The target is the HupH hydrogenase expression protein C-terminal domain-containing protein from Pseudomonadota.

Target sequence: MKLDRIPVVSVPVPGRAAGLSGNAPVVLREIAQKVRRLVDANEASTIDLLAMPLTAADLEWLRESLGNGETHISLDAGGESRLDETSCPGVWWVTHHNGQGGVASAFIEVAVVPELVKAPIDDVAAGLERLDLLISDLG

Starting nanobody, numbered sequentially along its chain: QVQLVESGGGLVQAGDSLRLSCAASGRTDLTQYLGWFRQAPGKERERVASIDTVSGSTDYADSVKGRFTISRDNAKRTLYLQMNTLKPEDTAVYYCAAEYTVDWDYWGQGTQVTVSS

This is the structural model for those sequences.
């Protein structure tokens, strides 16, 4: 657990003591491949960061290498979600929280517009019913 | 990499106020959330308050709502926790934390707050 001050003290945690594993540059190359597919074929994709064999040092390296872009999105839907554009357009750092302050999932999303930002058509249809009610109340 | 240093803890009486400060340095531009956590003896660490670094939206534990206020001064790169109407059950070590990659990655050393009845 990273919330203890022990992670600041040099008692090693497996993976943390190892530092960089060599897997972060592999992820960066996969991001580039996915960006090429987005450019060539309009194909959006994701990389599940928590499913990868990445150490804390790998994640830090990757986050810092990708940097910040201009667009940062916060969604409040049953827990907080952040979608932060990196310095590479179309490459998004995405985290979802479980309402207890812990991260439930984390992704790189390669897309012109991240999927969570899009309104599902069923939600749009439900919103029309809401609009119809507002209009009917104009009395 | 982010470094966090808390200050402002101490011994106070029930009903008193206290303001904690957390100085942040390093790549603070990459932080997604900043927060205050606390840990009382024999208890698990709990989130007290957090702030979204983009929207400014705040969230509070139920036990401190209406009494505690999280805020920050971007120019000074400092996070604050204003604690009003302190109770003995607020006694704990208080930690400043930052979420940077996929979890609350960075933590301060902690500052003790003791509230006597």
């Amino acid at each position: 657990m990273k919330l203890d001050r022990i992670p600041v003290v040099s008692v090693p945690v497996p993976g943390r003591a190892a530092g960089l594993s060599g897997n972060a540059p592999v992820v960066l190359r996969e991001i580039a491949q996915k960006v090429r597919r987005l450019v060539d074929a309009n194909e959006a994709s994701t990389i599940d960061l928590l499913a990868m064999p990445l150490t804390a040092a790998d994640l830090e390296w990757l986050r810092e290498s990708l940097g910040n872009g201009e667009t940062h999105i916060s969604l409040d839907a049953g827990g907080e979600s952040r979608l932060d554009e990196t310095s590479c357009p179309g490459v998004w750092w995405v985290t979802h929280h479980n309402g207890q302050g812990g991260v439930a999932s984390a992704f790189i999303e390669v897309a012109v517009v991240p999927e969570l930002v899009k309104a599902p058509i069923d939600d749009v249809a439900a919103g029309l019913e809401r609009l119809d009610l507002l209009i009917s109340d104009l009395g | 990499q982010v470094q966090l240093v808390e200050s402002g803890g101490g011994l106070v009486q029930a009903g008193d106020s206290l303001r904690l400060s957390c100085a942040a340095s390093g790549r603070t531009d990459l932080t997604q959330y900043l927060g205050w956590f606390r840990q009382a003896p024999g208890k698990e660490r709990e989130r007290v308050a957090s702030i979204d670094t983009v929207s400014g939206s705040t969230d509070y534990a139920d036990s401190v709502k209406g009494r505690f206020t999280i805020s920050r001064d971007n120019a000074k790169r400092t996070l604050y926790l204003q604690m009003n109407t302190l109770k003995p059950e607020d006694t704990a070590v208080y930690y400043c934390a930052a979420e940077y990659t996929v979890d609350w990655d960075y933590w301060g050393q902690g500052t003790q707050v003791t509230v006597s009845s």

All structures and binding effects described here are computed predictions, not measurements.

What happens when the nanobody's CDR3 loop takes Glu99 to Thr and Tyr100 to Trp? Glu99 hydrogen-bonds to target His97, while Tyr100 lies against Glu60 and Glu64 on a target helix and hydrogen-bonds to Glu64.

Result: Predicted binding is weaker, so the starting nanobody remains the working design. The variant cannot be placed reliably, leaving its contacts unknown. Threonine may be too short to reach His97, and tryptophan lacks tyrosine's hydroxyl.

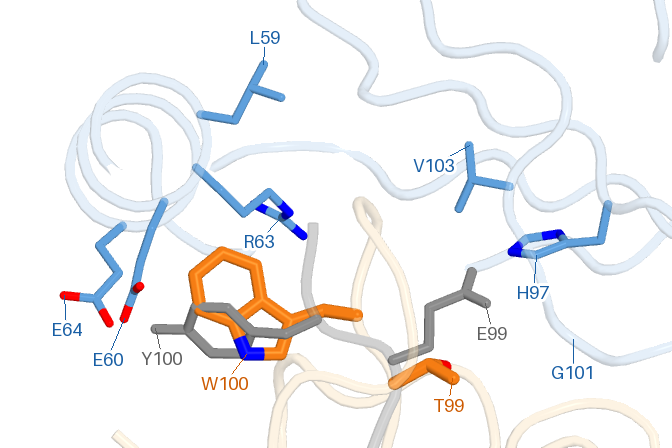
Glu99 to Thr and Tyr100 to Trp, with old side chains gray, new ones orange and target residues, including Glu60, Glu64 and His97, blue. Each close-up shows one of several predicted models, with close polar atoms joined by dashes; the text goes by what most predictions agree on, which may be fewer bonds.

How does Thr53 to Asp fare alongside Tyr100 to Phe? Thr53, in CDR2, only grazes target Arg82, whereas Tyr100 meets the two helix glutamates.

Result: The pair is predicted to be harmful, and its position on the target is uncertain. Phenylalanine keeps the ring but cannot make the side-chain hydrogen bond to Glu64, a possible cost that cannot be separated from the effect of Asp53.

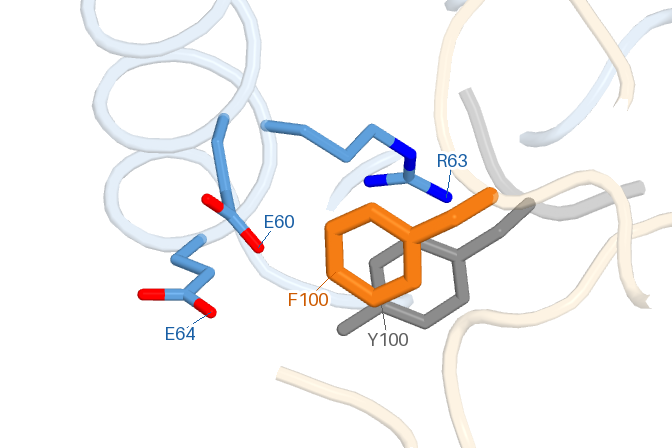
Tyr100 to Phe beside target Glu60, Arg63 and Glu64.

What about Asp52 to Tyr with Thr101 to Met? Asp52, in CDR2, forms a salt bridge with target Arg82 and a hydrogen bond with Ser74. Thr101, in CDR3, rests against target Leu59 and Arg63 and has a backbone hydrogen bond to Trp93.

Result: The modelled interface deteriorates sharply, and no dependable arrangement emerges. Tyrosine removes the charge that pairs with Arg82, and either larger side chain could crowd its site.

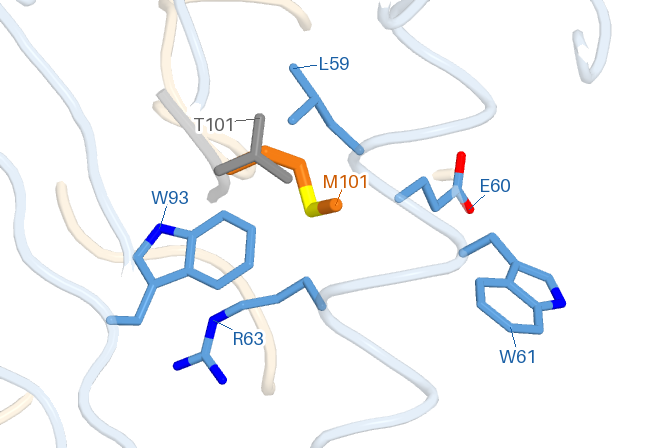
Thr101 to Met near target Leu59, Arg63 and Trp93.

What follows from Ser55 to Pro and Tyr106 to Val? Ser55, in CDR2, brushes target Ser74, and Tyr106, in CDR3, hydrogen-bonds to target Glu60.

Result: Predicted binding is weaker, with the new contacts unresolved. Valine has no hydroxyl to offer Glu60, and proline may bend CDR2 unfavorably.

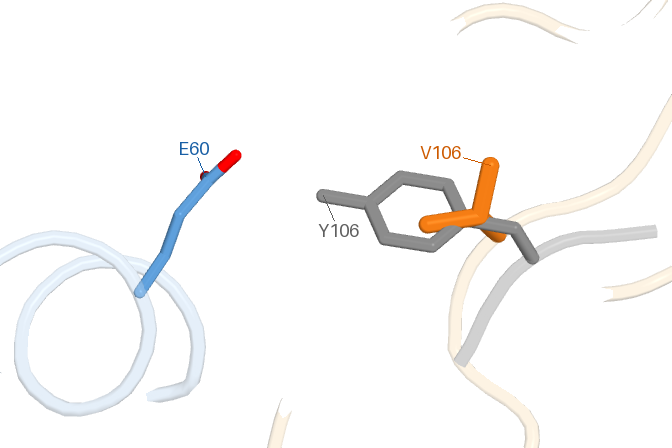
Tyr106 to Val next to target Glu60.

How does CDR1 respond to Leu30 to Phe and Gln32 to Tyr? Leu30 lies against target Arg63 and Glu64. Gln32 leans on target Arg82, makes a backbone hydrogen bond to it, and also hydrogen-bonds to Asp84 and Thr95.

Result: These replacements are predicted to be very harmful. There is no trustworthy placement to inspect, but two rigid aromatic rings may be more than this stretch of the interface can accommodate.

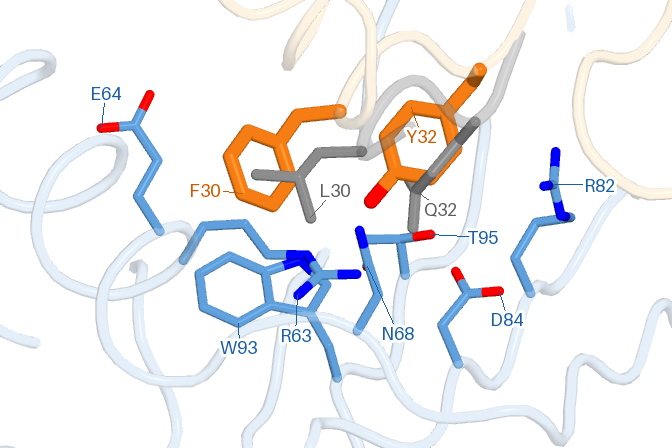
Leu30 to Phe and Gln32 to Tyr among target Arg63, Glu64, Arg82, Asp84 and Thr95.

What is the effect of Leu30 to Gly with Tyr100 to Lys? Both original residues sit on the same target helix, Leu30 at Arg63 and Glu64, Tyr100 at Glu60 and Glu64.

Result: Predicted binding is much weaker, and the binder finds no clear position. Lysine might seem suited to the glutamates, but any attraction apparently fails to offset losing both the leucine side chain and the tyrosine ring.

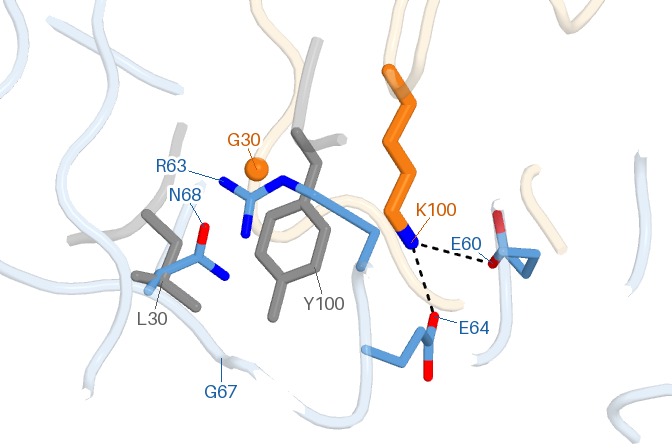
Leu30 to Gly and Tyr100 to Lys by target Glu60, Arg63 and Glu64.

And Asp29 to Pro combined with Tyr100 to Phe? Asp29, in CDR1, has a backbone hydrogen bond to Asn68 in a target loop, while Tyr100 hydrogen-bonds to target Glu64.

Result: The modelled interface deteriorates greatly, leaving no contacts that can be trusted. The drop exceeds that of the earlier Phe100 variant, hinting that proline, which restricts the backbone and lacks an amide hydrogen, adds a cost of its own.

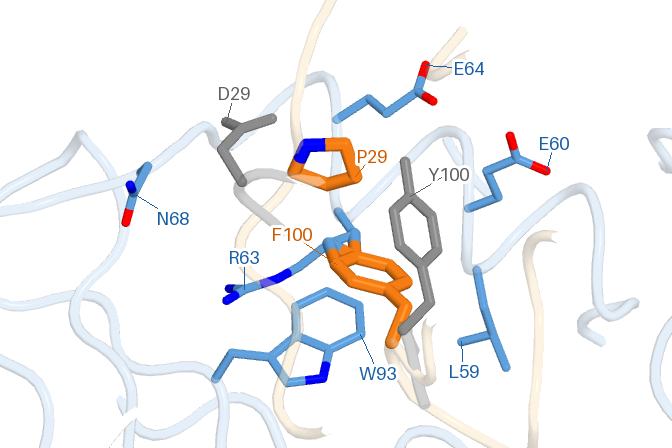
Asp29 to Pro and Tyr100 to Phe with target Glu60, Glu64 and Asn68.

What comes of Arg27 to Tyr and Leu30 to Ala, both in CDR1? Arg27 has only glancing contact with target Glu64, while Leu30 presses against target Arg63 and Glu64.

Result: Predicted binding is far weaker, and the geometry is uncertain. Alanine may be too small to cover the hydrocarbon portions of those target side chains, although losing the positive charge near Glu64 could also matter.

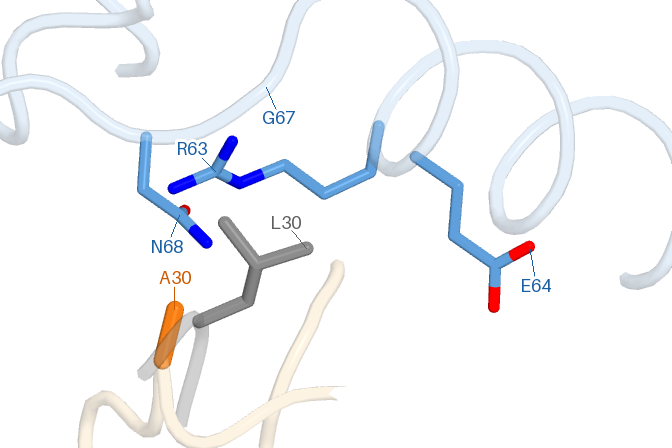
Leu30 to Ala facing target Arg63, Glu64, Gly67 and Asn68.

How does Leu30 to Gly do when paired with Tyr100 to Thr? The leucine and tyrosine together cover target Glu60, Arg63 and Glu64.

Result: The combination is predicted to be strongly harmful and yields no credible placement. Threonine has a hydroxyl but little of tyrosine's reach, and glycine has no side chain, so much of the helix contact is probably lost.

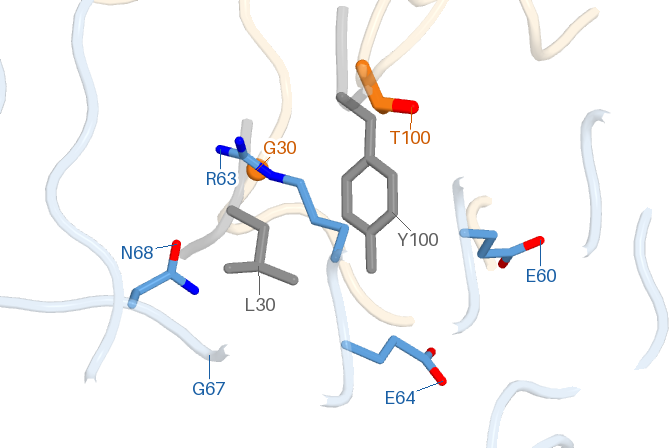
Leu30 to Gly and Tyr100 to Thr near target Glu60, Arg63 and Glu64.

What if those same neighbors of target Glu60, Arg63 and Glu64 instead undergo Leu30 to Phe and Tyr100 to Asp?

Result: Predicted binding is again much weaker, without a reliable model of the contacts. Aspartate would bring negative charge toward two glutamates, and phenylalanine may fit poorly in leucine's place.

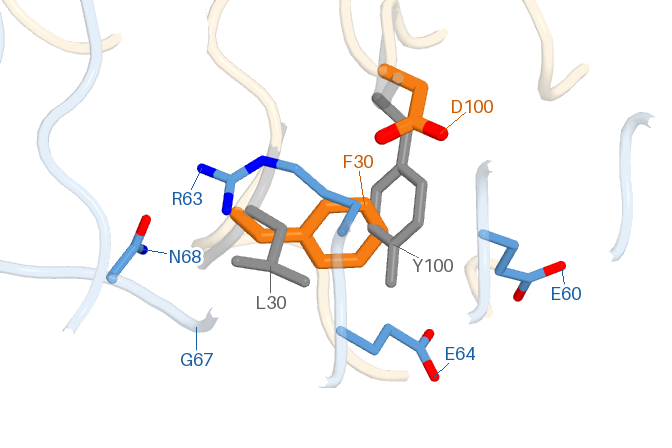
Leu30 to Phe and Tyr100 to Asp, laid onto the working design's pose, beside target Glu60, Arg63 and Glu64.

What do Asp52 to His and Val54 to Thr do in CDR2? Asp52 engages target Ser74 and Arg82, and Val54 sits against target His72 and Arg82.

Result: The modelled interface deteriorates severely, and the binder's position is unclear. Histidine, usually neutral, cannot replace the salt bridge, which is a plausible cause. Threonine also makes a nonpolar contact more polar.

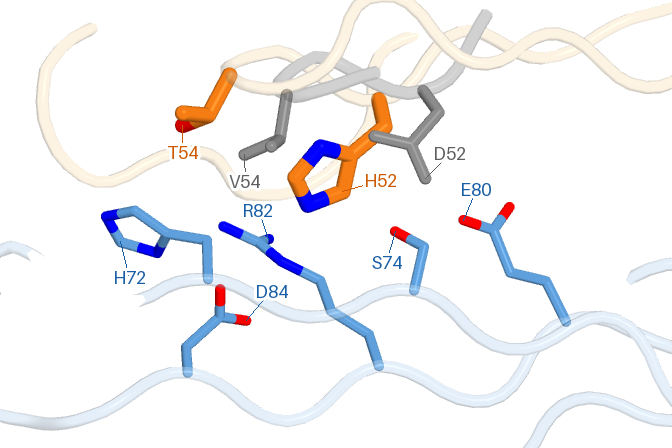
Asp52 to His and Val54 to Thr near target His72, Ser74 and Arg82.

How do Tyr33 to His and Val54 to Ser play out? Tyr33, in CDR1, hydrogen-bonds to target Glu80 and lies against Glu80, Arg82 and His97. Val54 touches target His72 and Arg82.

Result: The modelled interface improves, and this variant becomes the working design. His33 keeps the hydrogen bond and packing with Glu80 but gives up the other two contacts, while Ser54 only skims His72 and Arg82. Elsewhere, binder Thr101 gains contact with target Glu60, and binder Val102 loses contact with target Leu59. These contacts do not readily explain the gain, and neither replacement can be credited alone.

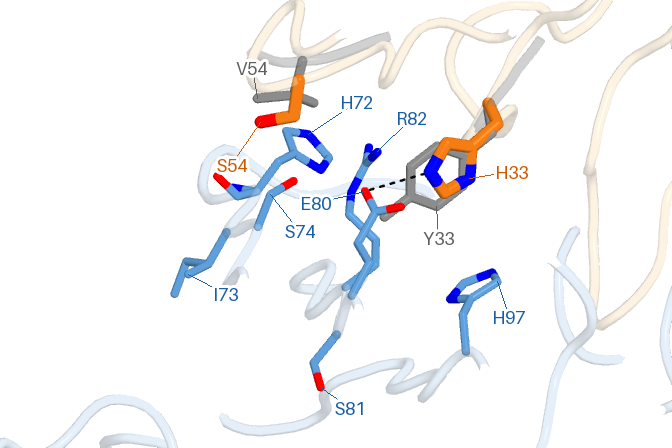
Tyr33 to His and Val54 to Ser with target His72, Glu80, Arg82 and His97.

What do Leu30 to Asp and Asp52 to Tyr do to this working design? Leu30 here touches target Arg63, Glu64, Gly67 and Asn68. Asp52 bonds to target Ser74 and Arg82 but lies close to the similarly charged Glu80.

Result: Predicted binding is far weaker, with no settled placement, and both replacements are dropped. Any relief of repulsion from Glu80 seems outweighed by losing the salt bridge, putting a negative charge beside Glu64, or both.

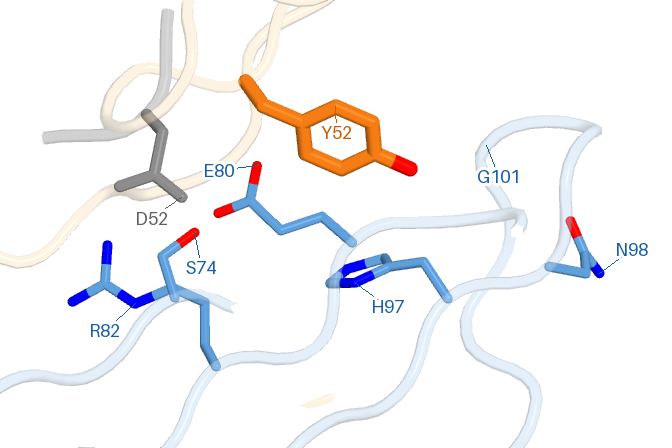
Asp52 to Tyr beside target Ser74, Glu80 and Arg82.

What happens with Gln32 to Val and Ser54 to Val? Gln32 contacts target Arg82 and hydrogen-bonds to Asp84 and Thr95, while Ser54 scarcely reaches target His72 and Arg82.

Result: Predicted binding is much stronger, and both replacements join His33 in the working design. Val32 keeps the packing and backbone hydrogen bond with Arg82 but loses the bonds to Asp84 and Thr95. The restored Val54 fits against target His72, Ser74 and Arg82. Binder His33 now touches target His97, and binder Gln1 picks up a backbone hydrogen bond to target Glu60. Compact nonpolar side chains may suit the surface around Arg82, though each valine's share is unknown.

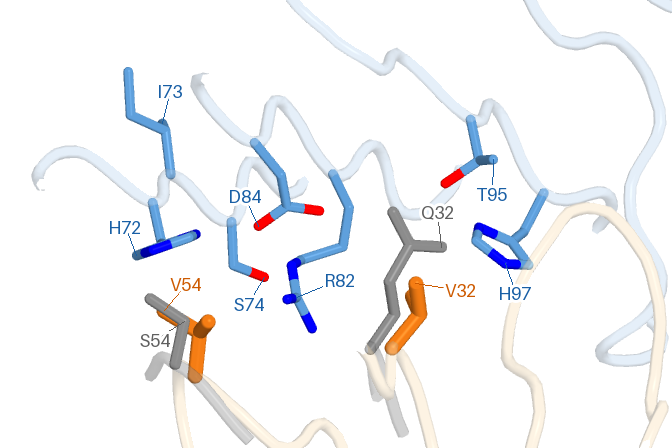
Gln32 to Val and Ser54 to Val among target His72, Ser74, Arg82, Asp84 and Thr95.

How do Asp52 to Asn and Thr101 to Ile fare? Asp52 touches target Glu80 and bonds to Ser74 and Arg82. Thr101 rests on target Leu59 and has a backbone hydrogen bond to Trp93.

Result: The pair is predicted to be very harmful and is not kept. The binder shifts, so that Asn52 hydrogen-bonds to target Glu60 instead. Ile101 lies against Leu59 and Trp93, with its backbone bond now going to target Arg63. Binder Val102 leaves target Leu50 and Ala106, and binder Gln1 loses its bond to Glu60. Removing the salt bridge may release CDR2, or the larger isoleucine may displace CDR3.

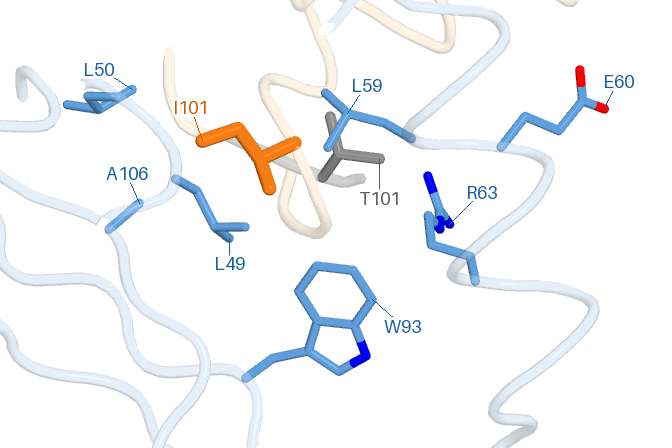
Thr101 to Ile near target Leu50, Leu59, Arg63 and Trp93.

The best design overall carries Gln32 to Val and Tyr33 to His, with position 54 back at its original valine. Together, these two replacements make predicted binding much stronger than at the start, and the interface is modelled with confidence.

Final sequence: QVQLVESGGGLVQAGDSLRLSCAASGRTDLTVHLGWFRQAPGKERERVASIDTVSGSTDYADSVKGRFTISRDNAKRTLYLQMNTLKPEDTAVYYCAAEYTVDWDYWGQGTQVTVSS

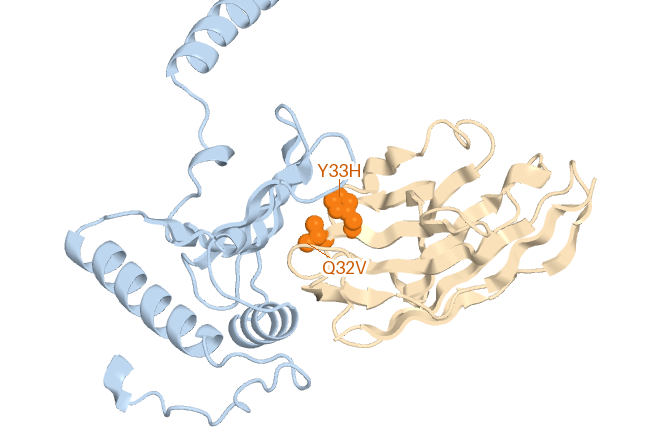
The whole final complex, with the target pale blue, the binder pale orange and its Val32 and His33 side chains as orange spheres.

What does this target want from a binder? On the target's strands, the predictions favor compact side chains around Arg82, with binder Val32 and Val54 for packing and a negatively charged Asp52 for the salt bridge. Beside them, binder His33 offers a small polar ring to target Glu80 and His97. Position 54 seems to allow some latitude, since serine also appears in an improved variant.

Along the target helix, they favor a medium-sized aliphatic Leu30 on the binder, plus Tyr100 and Tyr106 to hydrogen-bond with target Glu64 and Glu60. In the rest of CDR3, they favor keeping Glu99 to bond with target His97, a small Thr101 by target Leu59 and Trp93, and a nonpolar Val102 against target Leu50 and Ala106, although Val102 itself is never varied.

The predictions argue against replacing binder Leu30, Asp52 or Tyr100, since every variant that does so fares worse. They also disfavor variants with tyrosine at binder position 32, a larger residue at 101, or proline at 29 or 55. Because the replacements all come in pairs, these preferences for individual positions remain inferences.